Engineer: We have a nanobody against the bacterial UPF0250 protein EV695_4011.

Target: MTVQDEETLIEFPCEFPVKVMGAAIPEFHSAVDKIVKTHDPEYNPDQTKQNTSKTGKYVSLTLTIHAKDKPQLDALYQDLTNHELVVWAL

Starting design: QLQLVESGGGLVQAGGSMRLSCAASGFSSNDPMGWHRQAPGKQRELVAKIGPKGTLYDDSVKGRFTISRDNTKNTVYLQMNSLKVEDTAVYYCAAQAMLRYYPSLYWGQGTQVTVSS

Predicted starting complex, target first:
Amino acid sequence: MTVQDEETLIEFPCEFPVKVMGAAIPEFHSAVDKIVKTHDPEYNPDQTKQNTSKTGKYVSLTLTIHAKDKPQLDALYQDLTNHELVVWAL
Amino acid sequence: QLQLVESGGGLVQAGGSMRLSCAASGFSSNDPMGWHRQAPGKQRELVAKIGPKGTLYDDSVKGRFTISRDNTKNTVYLQMNSLKVEDTAVYYCAAQAMLRYYPSLYWGQGTQVTVSS
């Protein structure tokens, strides 16, 4: 089966929104901040928006990433997705 | 086309076991996959996730449920043991297409699991 969506429409550099979902605990925020700062030295946590699930069990963080190229963005997603406290990174 | 198809649900007595399967078409072996469930009147919640570096379980199922994958069949399994009435829900397979697409979350149609006392 051939996938038809091969071309990226992202023009780098750009500000790119990344949504990360995980447990609503302080360790989750700390882990996300550390990973993001590793990949985006210009990261400003004041721009991060938070939405908490109805039960309070999970939180979604919407990050503003200063993305310079696709390999950087891909590496960021990989590190987020591989972290034990992260449910999904979108 | 990316597609997730769940199977294996049904009726089971409390204390029993059941195995769910999710056939994943178009996903790679490195794409994270997982199971969520939604009980009547409740929000969809995480059950388990499997990724390249390991697994993650909701506390309510730890020690009772096991997520696994067979990369040769592109299939993810959820082994559910010591089932409780509280486990009754529609179980949804979820997957994230990481390396070929803009990251997005895909869902199956769901399979009903009913645990009777």
């Amino acid at each position: 089966m051939t996938v038809q969506d091969e071309e990226t429409l992202i023009e780098f550099p750009c500000e790119f929104p990344v949504k990360v979902m995980g447990a609503a605990i302080p360790e989750f925020h700390s882990a996300v901040d550390k990973i993001v700062k590793t990949h985006d030295p210009e990261y400003n946590p004041d721009q991060t928006k938070q939405n908490t699930s109805k039960t309070g069990k999970y939180v979604s963080l919407t990050l503003t990433i200063h993305a310079k190229d696709k390999p950087q963005l891909d590496a960021l997603y990989q590190d987020l997705t591989n972290h034990e406290l992260v449910v999904w990174a979108l | 086309q990316l597609q997730l198809v769940e199977s294996g649900g049904g009726l089971v007595q409390a204390g029993g076991s059941m195995r769910l399967s999710c056939a994943a078409s178009g996903f790679s072996s490195n794409d994270p996959m997982g199971w969520h469930r939604q009980a009547p009147g409740k929000q969809r919640e995480l059950v388990a996730k499997i990724g390249p570096k390991g697994t993650l379980y909701d506390d309510s199922v730890k020690g009772r449920f096991t997520i696994s994958r067979d990369n040769t069949k592109n299939t993810v399994y959820l082994q559910m043991n010591s089932l409780k009435v509280e486990d009754t829900a529609v179980y949804y397979c979820a997957a994230q297409a990481m390396l070929r697409y803009y990251p997005s979350l895909y869902w199956g149609q769901g399979t009903q699991v009913t645990v009777s006392s």

How does it sit?

Analyst: All structures and binding effects here are computed, not measured. Numbering is sequential along each chain, without an antibody scheme. The binder covers the target's last strand, with its His36, Ala94, Gln96 and Leu105 around target Trp88. Binder Lys49 hydrogen-bonds to the nearby target backbone, while CDR1 and CDR3 rest on the helix bearing target Tyr77 and Thr81.

Engineer: What does p.Asp58Thr do in CDR2?

Analyst: It is predicted to be deleterious. Aspartate forms a salt bridge with target Lys57 and a hydrogen bond with target Tyr58. Threonine lacks the charge, a likely cause, though this candidate cannot be placed reliably.

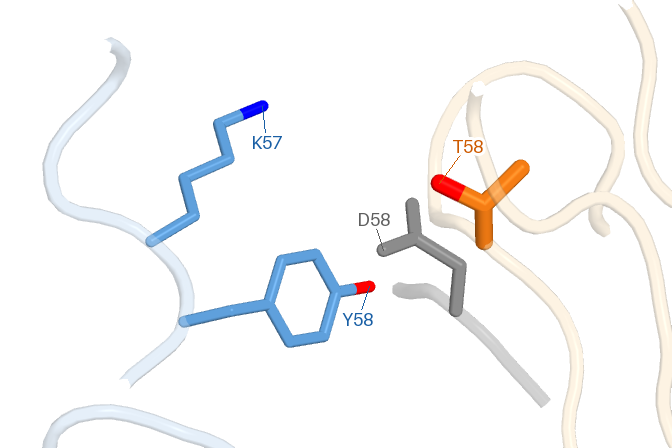
Mutation p.Asp58Thr beside target Lys57 and Tyr58, with the old side chain gray, the new orange and target residues blue. Dashes in these pictures mark polar contacts in a single prediction; a bond that most other predictions lack is treated as absent in the text.

Engineer: And p.Gly34Met in CDR1 with p.Gln96Met in CDR3?

Analyst: The pair is predicted to be neutral, so the start stays. Position 34 only grazes the target either way. Methionine at 96 lies against target Thr81, Trp88 and Ala89 but lacks glutamine's bond to the backbone. Added packing may offset hydrogen bonds lost here and elsewhere.

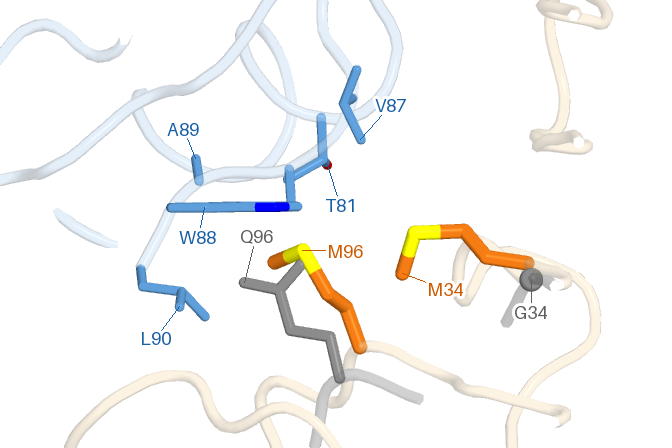
Mutations p.Gly34Met and p.Gln96Met near target Thr81, Val87, Trp88 and Ala89.

Engineer: What about p.Pro32Val in CDR1?

Analyst: The calculation disfavors it. Proline rests on target Thr81. Branched valine may fit poorly there, but there is no dependable pose to show it.

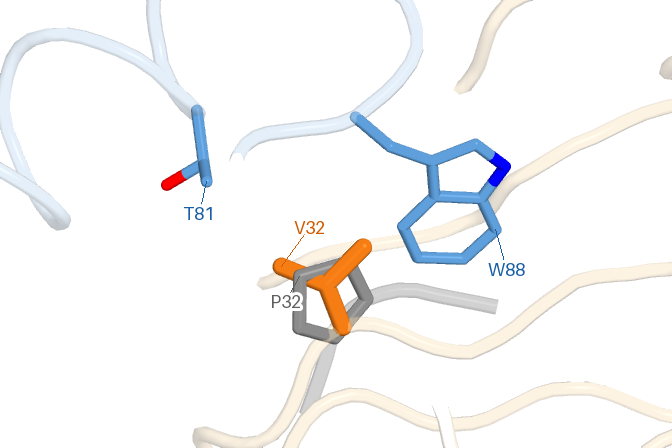
Mutation p.Pro32Val near target Thr81 and Trp88.

Engineer: And p.Pro32Ala with p.Gly54Ser in CDR2?

Analyst: This candidate is predicted to bind far more tightly and becomes the best design so far. Position 32 trades target Thr81 for Trp88. Where glycine had no steady contact, serine hydrogen-bonds to target Asn82's backbone and meets target Glu84. Binder Leu56 also gains target Val87. Neither mutation can take sole credit.

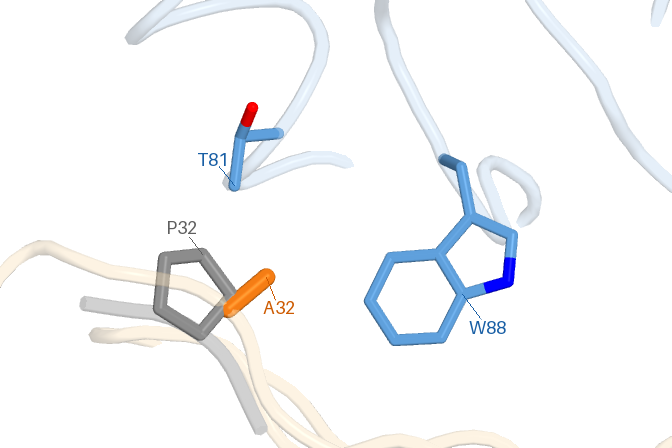
Mutation p.Pro32Ala near target Thr81 and Trp88.

Engineer: On that background, p.Thr55Ile in CDR2?

Analyst: The modelled interaction is about unchanged, and the mutation is not kept. Neither side chain steadily touches the target, which probably explains it.

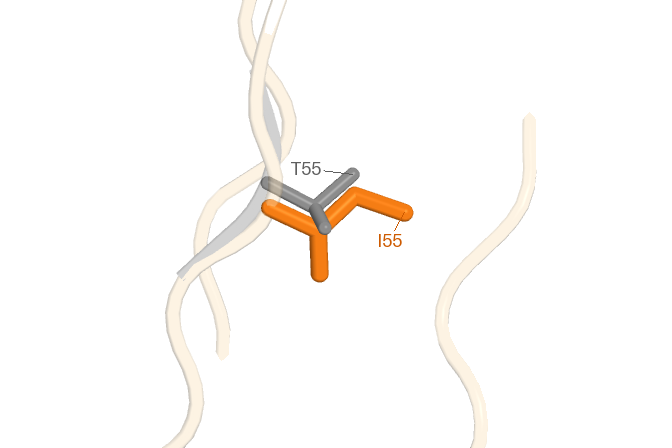
Mutation p.Thr55Ile, with no target residue close enough to draw.

Engineer: How does p.Pro103Ala fare in CDR3?

Analyst: It is predicted to be beneficial and carries forward. Proline lies against target Tyr77 and Leu90, whereas alanine only brushes the latter. Reduced contact does not explain the gain; perhaps removing the ring lets the loop settle.

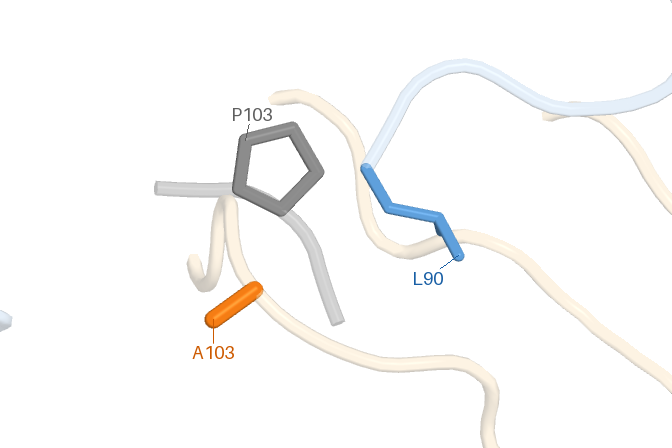
Mutation p.Pro103Ala near target Leu90, with the old binder overlaid on the new pose.

Engineer: What about p.Pro52Leu with p.Ser54Ala, both in CDR2?

Analyst: That is expected to be a much weaker binder. Proline sits on target Thr81, while leucine just grazes target Asn82. Alanine still meets target Glu84 but has no hydroxyl for serine's hydrogen bond. Binder Gln96 also loses a bond to target Thr81. Either mutation could contribute.

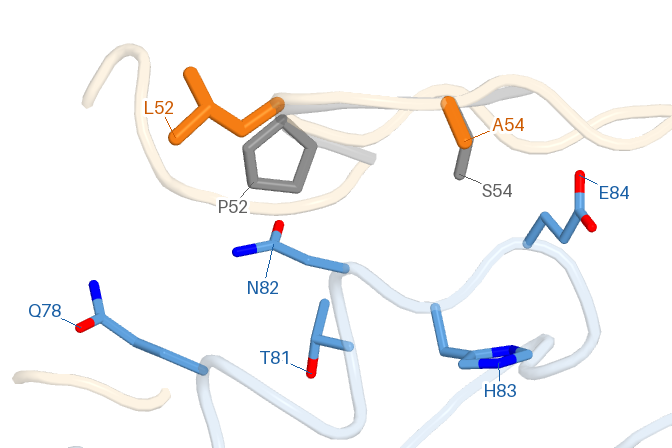
Mutations p.Pro52Leu and p.Ser54Ala near target Thr81, Asn82 and Glu84.

Engineer: And p.Tyr102Arg in CDR3?

Analyst: The calculation favors it, so it joins the best design so far. Both side chains lie against target Phe16, and binder Ser54 loses its hydrogen bond, so the contacts offer no clear reason. Arginine's charge might suit the target's acidic N-terminal region, though no salt bridge appears.

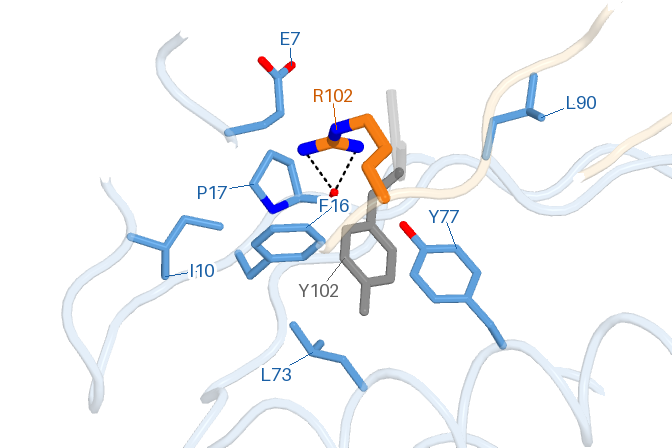
Mutation p.Tyr102Arg near target Glu7, Ile10, Phe16 and Tyr77.

Engineer: What does p.Asn30Gln do in CDR1?

Analyst: The modelled interaction gets weaker. Asparagine lightly touches target Gln78 and Thr81, while glutamine finds no steady partner. The longer amide may fit less well beside this helix.

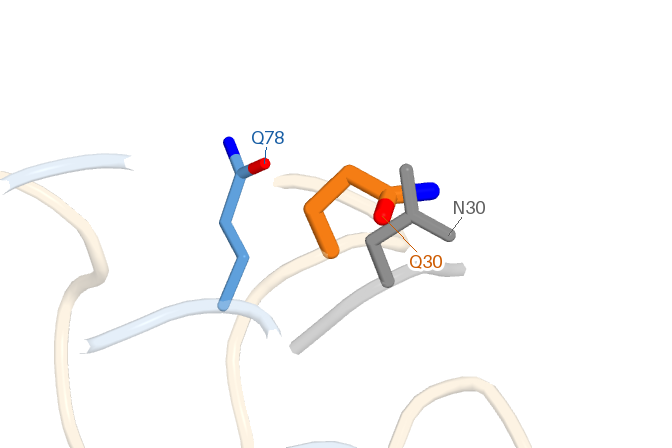
Mutation p.Asn30Gln near target Gln78.

Engineer: And p.Ala103Ile in CDR3?

Analyst: It is predicted to be strongly deleterious. Alanine by now rests on target Tyr77, and isoleucine adds target Leu90. However, binder Tyr101 loses target Phe12 and Phe16, and binder Gln96 stops packing against target Ala89. Bulk here seems to displace neighbors, consistent with alanine also outranking proline.

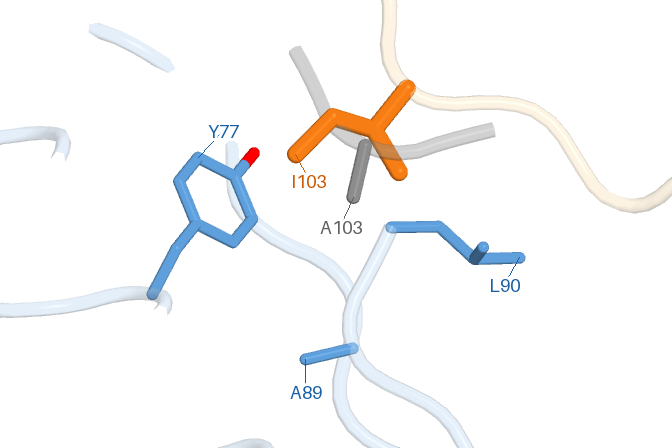
Mutation p.Ala103Ile near target Tyr77, Ala89 and Leu90.

Engineer: How about p.Arg102Gly next door?

Analyst: This candidate is predicted to bind far more weakly. Glycine scarcely reaches target Phe16, which arginine lies against. Binder Ala103 leaves target Tyr77, and binder Tyr101 shifts from target Phe12 toward Leu73 and Asp74. A long side chain may both cover this patch and steady the loop.

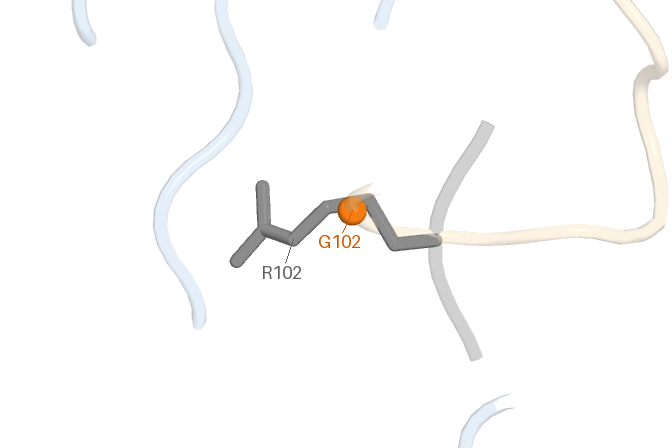
Mutation p.Arg102Gly, with the old binder overlaid on the new pose and no target residue close enough to draw.

Engineer: What of p.Asn30Ser in CDR1 with p.Pro52Gly in CDR2?

Analyst: The calculation strongly disfavors them. Light contacts with the helix become hydrogen bonds from the binder backbone to target Gln78 and Asn82. Yet binder Leu56 loses target Leu85, and binder Gln96 loses its bond to target Thr81. Glycine may loosen CDR2, though its effect is not isolated.

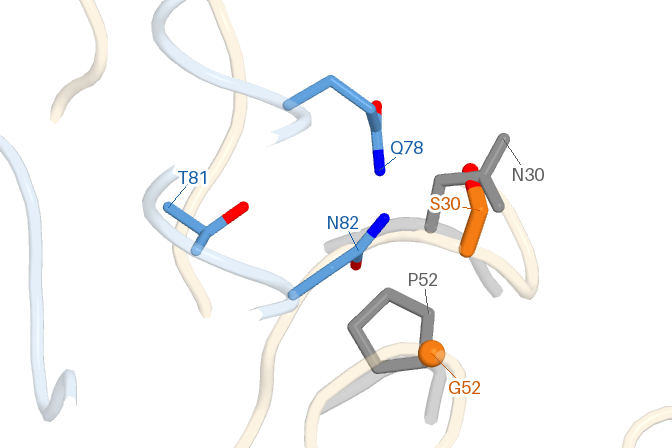
Mutations p.Asn30Ser and p.Pro52Gly near target Gln78, Thr81 and Asn82.

Engineer: And p.Arg100Gly with p.Arg102Pro in CDR3?

Analyst: A weaker binder is expected. Position 100 lets go of target Thr8, and proline only skims target Phe16. Binder Tyr101 again trades target Phe12 for Leu73 and Asp74. The new residues probably lack the reach of the arginines.

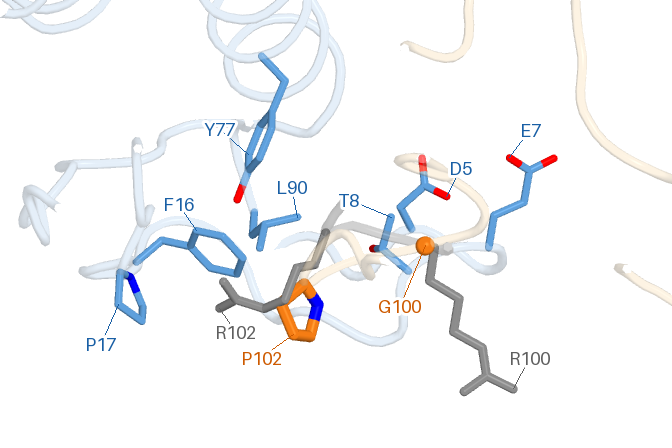
Mutations p.Arg100Gly and p.Arg102Pro near target Thr8 and Phe16.

Engineer: What does p.Lys49Tyr do in CDR2?

Analyst: The modelled interaction gets much weaker. Lysine donates hydrogen bonds to the backbone of target Thr81 and Val86. Tyrosine lies against target Val87 and Trp88 but makes neither bond, and binder Ala32 and Leu56 each lose a contact. The ring apparently cannot replace an amine between backbone carbonyls.

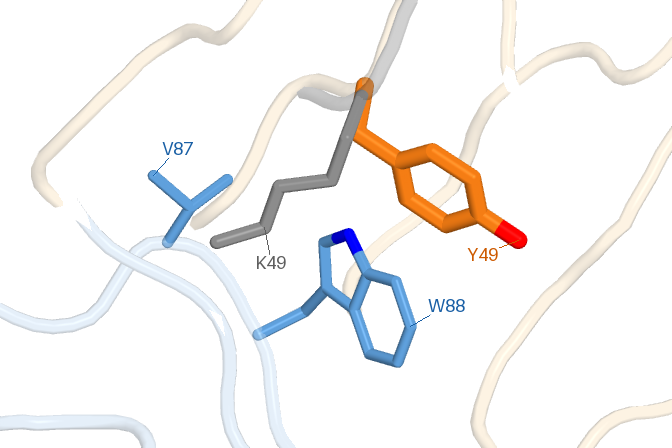
Mutation p.Lys49Tyr near target Val87 and Trp88, with the old binder overlaid on the new pose.

Engineer: How about p.Gln96Leu with p.Arg102Ile in CDR3?

Analyst: Together they are predicted to be highly deleterious. Leucine meets target Trp88 and Leu90 but cannot reproduce glutamine's hydrogen bonds to target Thr81 and Ala89. Isoleucine touches target Thr8 instead of Phe16, which binder Tyr101 also loses. Both changes plausibly matter.

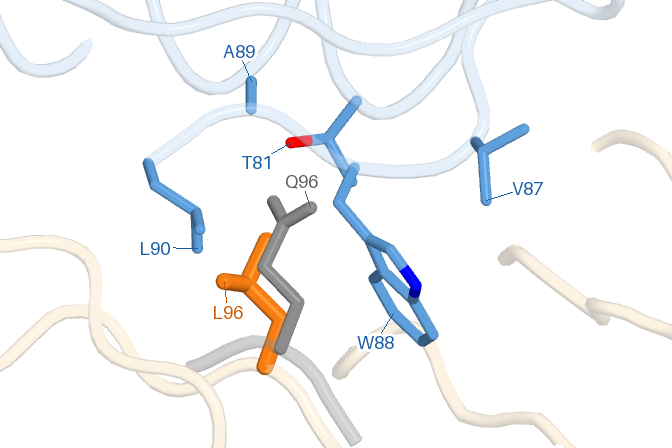
Mutation p.Gln96Leu near target Thr81, Trp88, Ala89 and Leu90.

Engineer: And p.Pro52Leu alone in CDR2?

Analyst: It is predicted to bind more weakly. Proline brushes target Gln78, Thr81 and Asn82, and leucine only the last, so proline may mainly shape the loop. The larger drop alongside p.Ser54Ala suggests that serine helps, although the backgrounds differ.

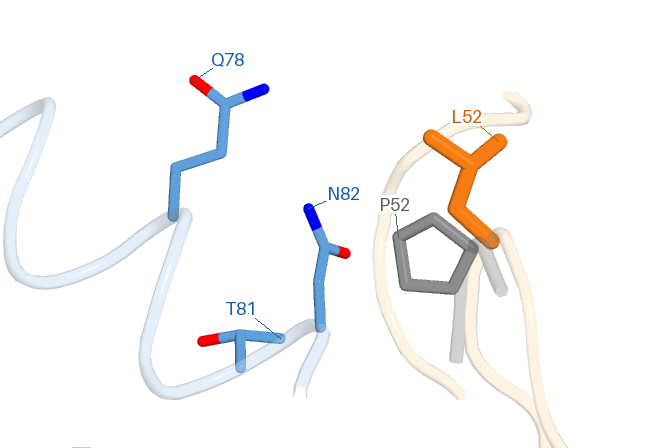
Mutation p.Pro52Leu near target Gln78, Thr81 and Asn82.

Engineer: Which candidate ranks best overall?

Analyst: The one carrying p.Pro32Ala, p.Gly54Ser, p.Tyr102Arg and p.Pro103Ala. It is expected to be a far stronger binder than the start, and its interface is confidently modelled.

Its sequence: QLQLVESGGGLVQAGGSMRLSCAASGFSSNDAMGWHRQAPGKQRELVAKIGPKSTLYDDSVKGRFTISRDNTKNTVYLQMNSLKVEDTAVYYCAAQAMLRYRASLYWGQGTQVTVSS

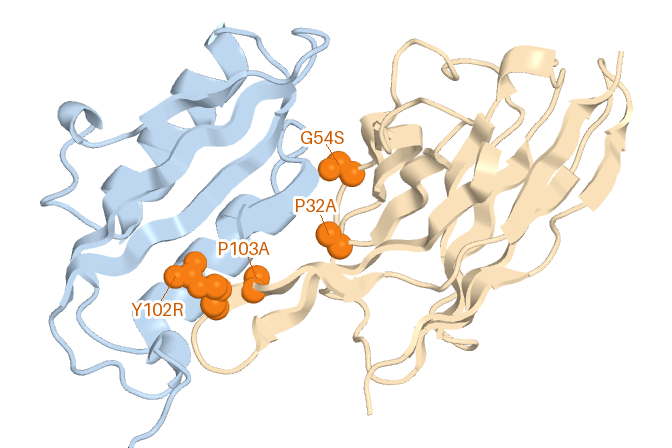
The final complex, with the target pale blue, the binder pale orange and side chains that differ from the start as orange spheres.

Engineer: So what does this target want from a binder?

Analyst: The predictions favor nonpolar packing around target Val87 and Trp88, from binder Ala32, Leu46, Leu56, Ala94 and Leu105. They also favor well-placed polar groups: binder Lys49 and Gln96 bonding to the target backbone, and binder Asp58 pairing with target Lys57. In CDR3, they prefer a long side chain at 102, arginine above the others tried, joining binder Tyr101 on target Phe16, with a small residue at 103.

Elsewhere on the binder, they favor keeping Asn30, Pro52 and the combination of Ala32 and Ser54. They disfavor branched side chains at 32 and 103, glycine at 102, and giving up the charged groups at 49 and 58.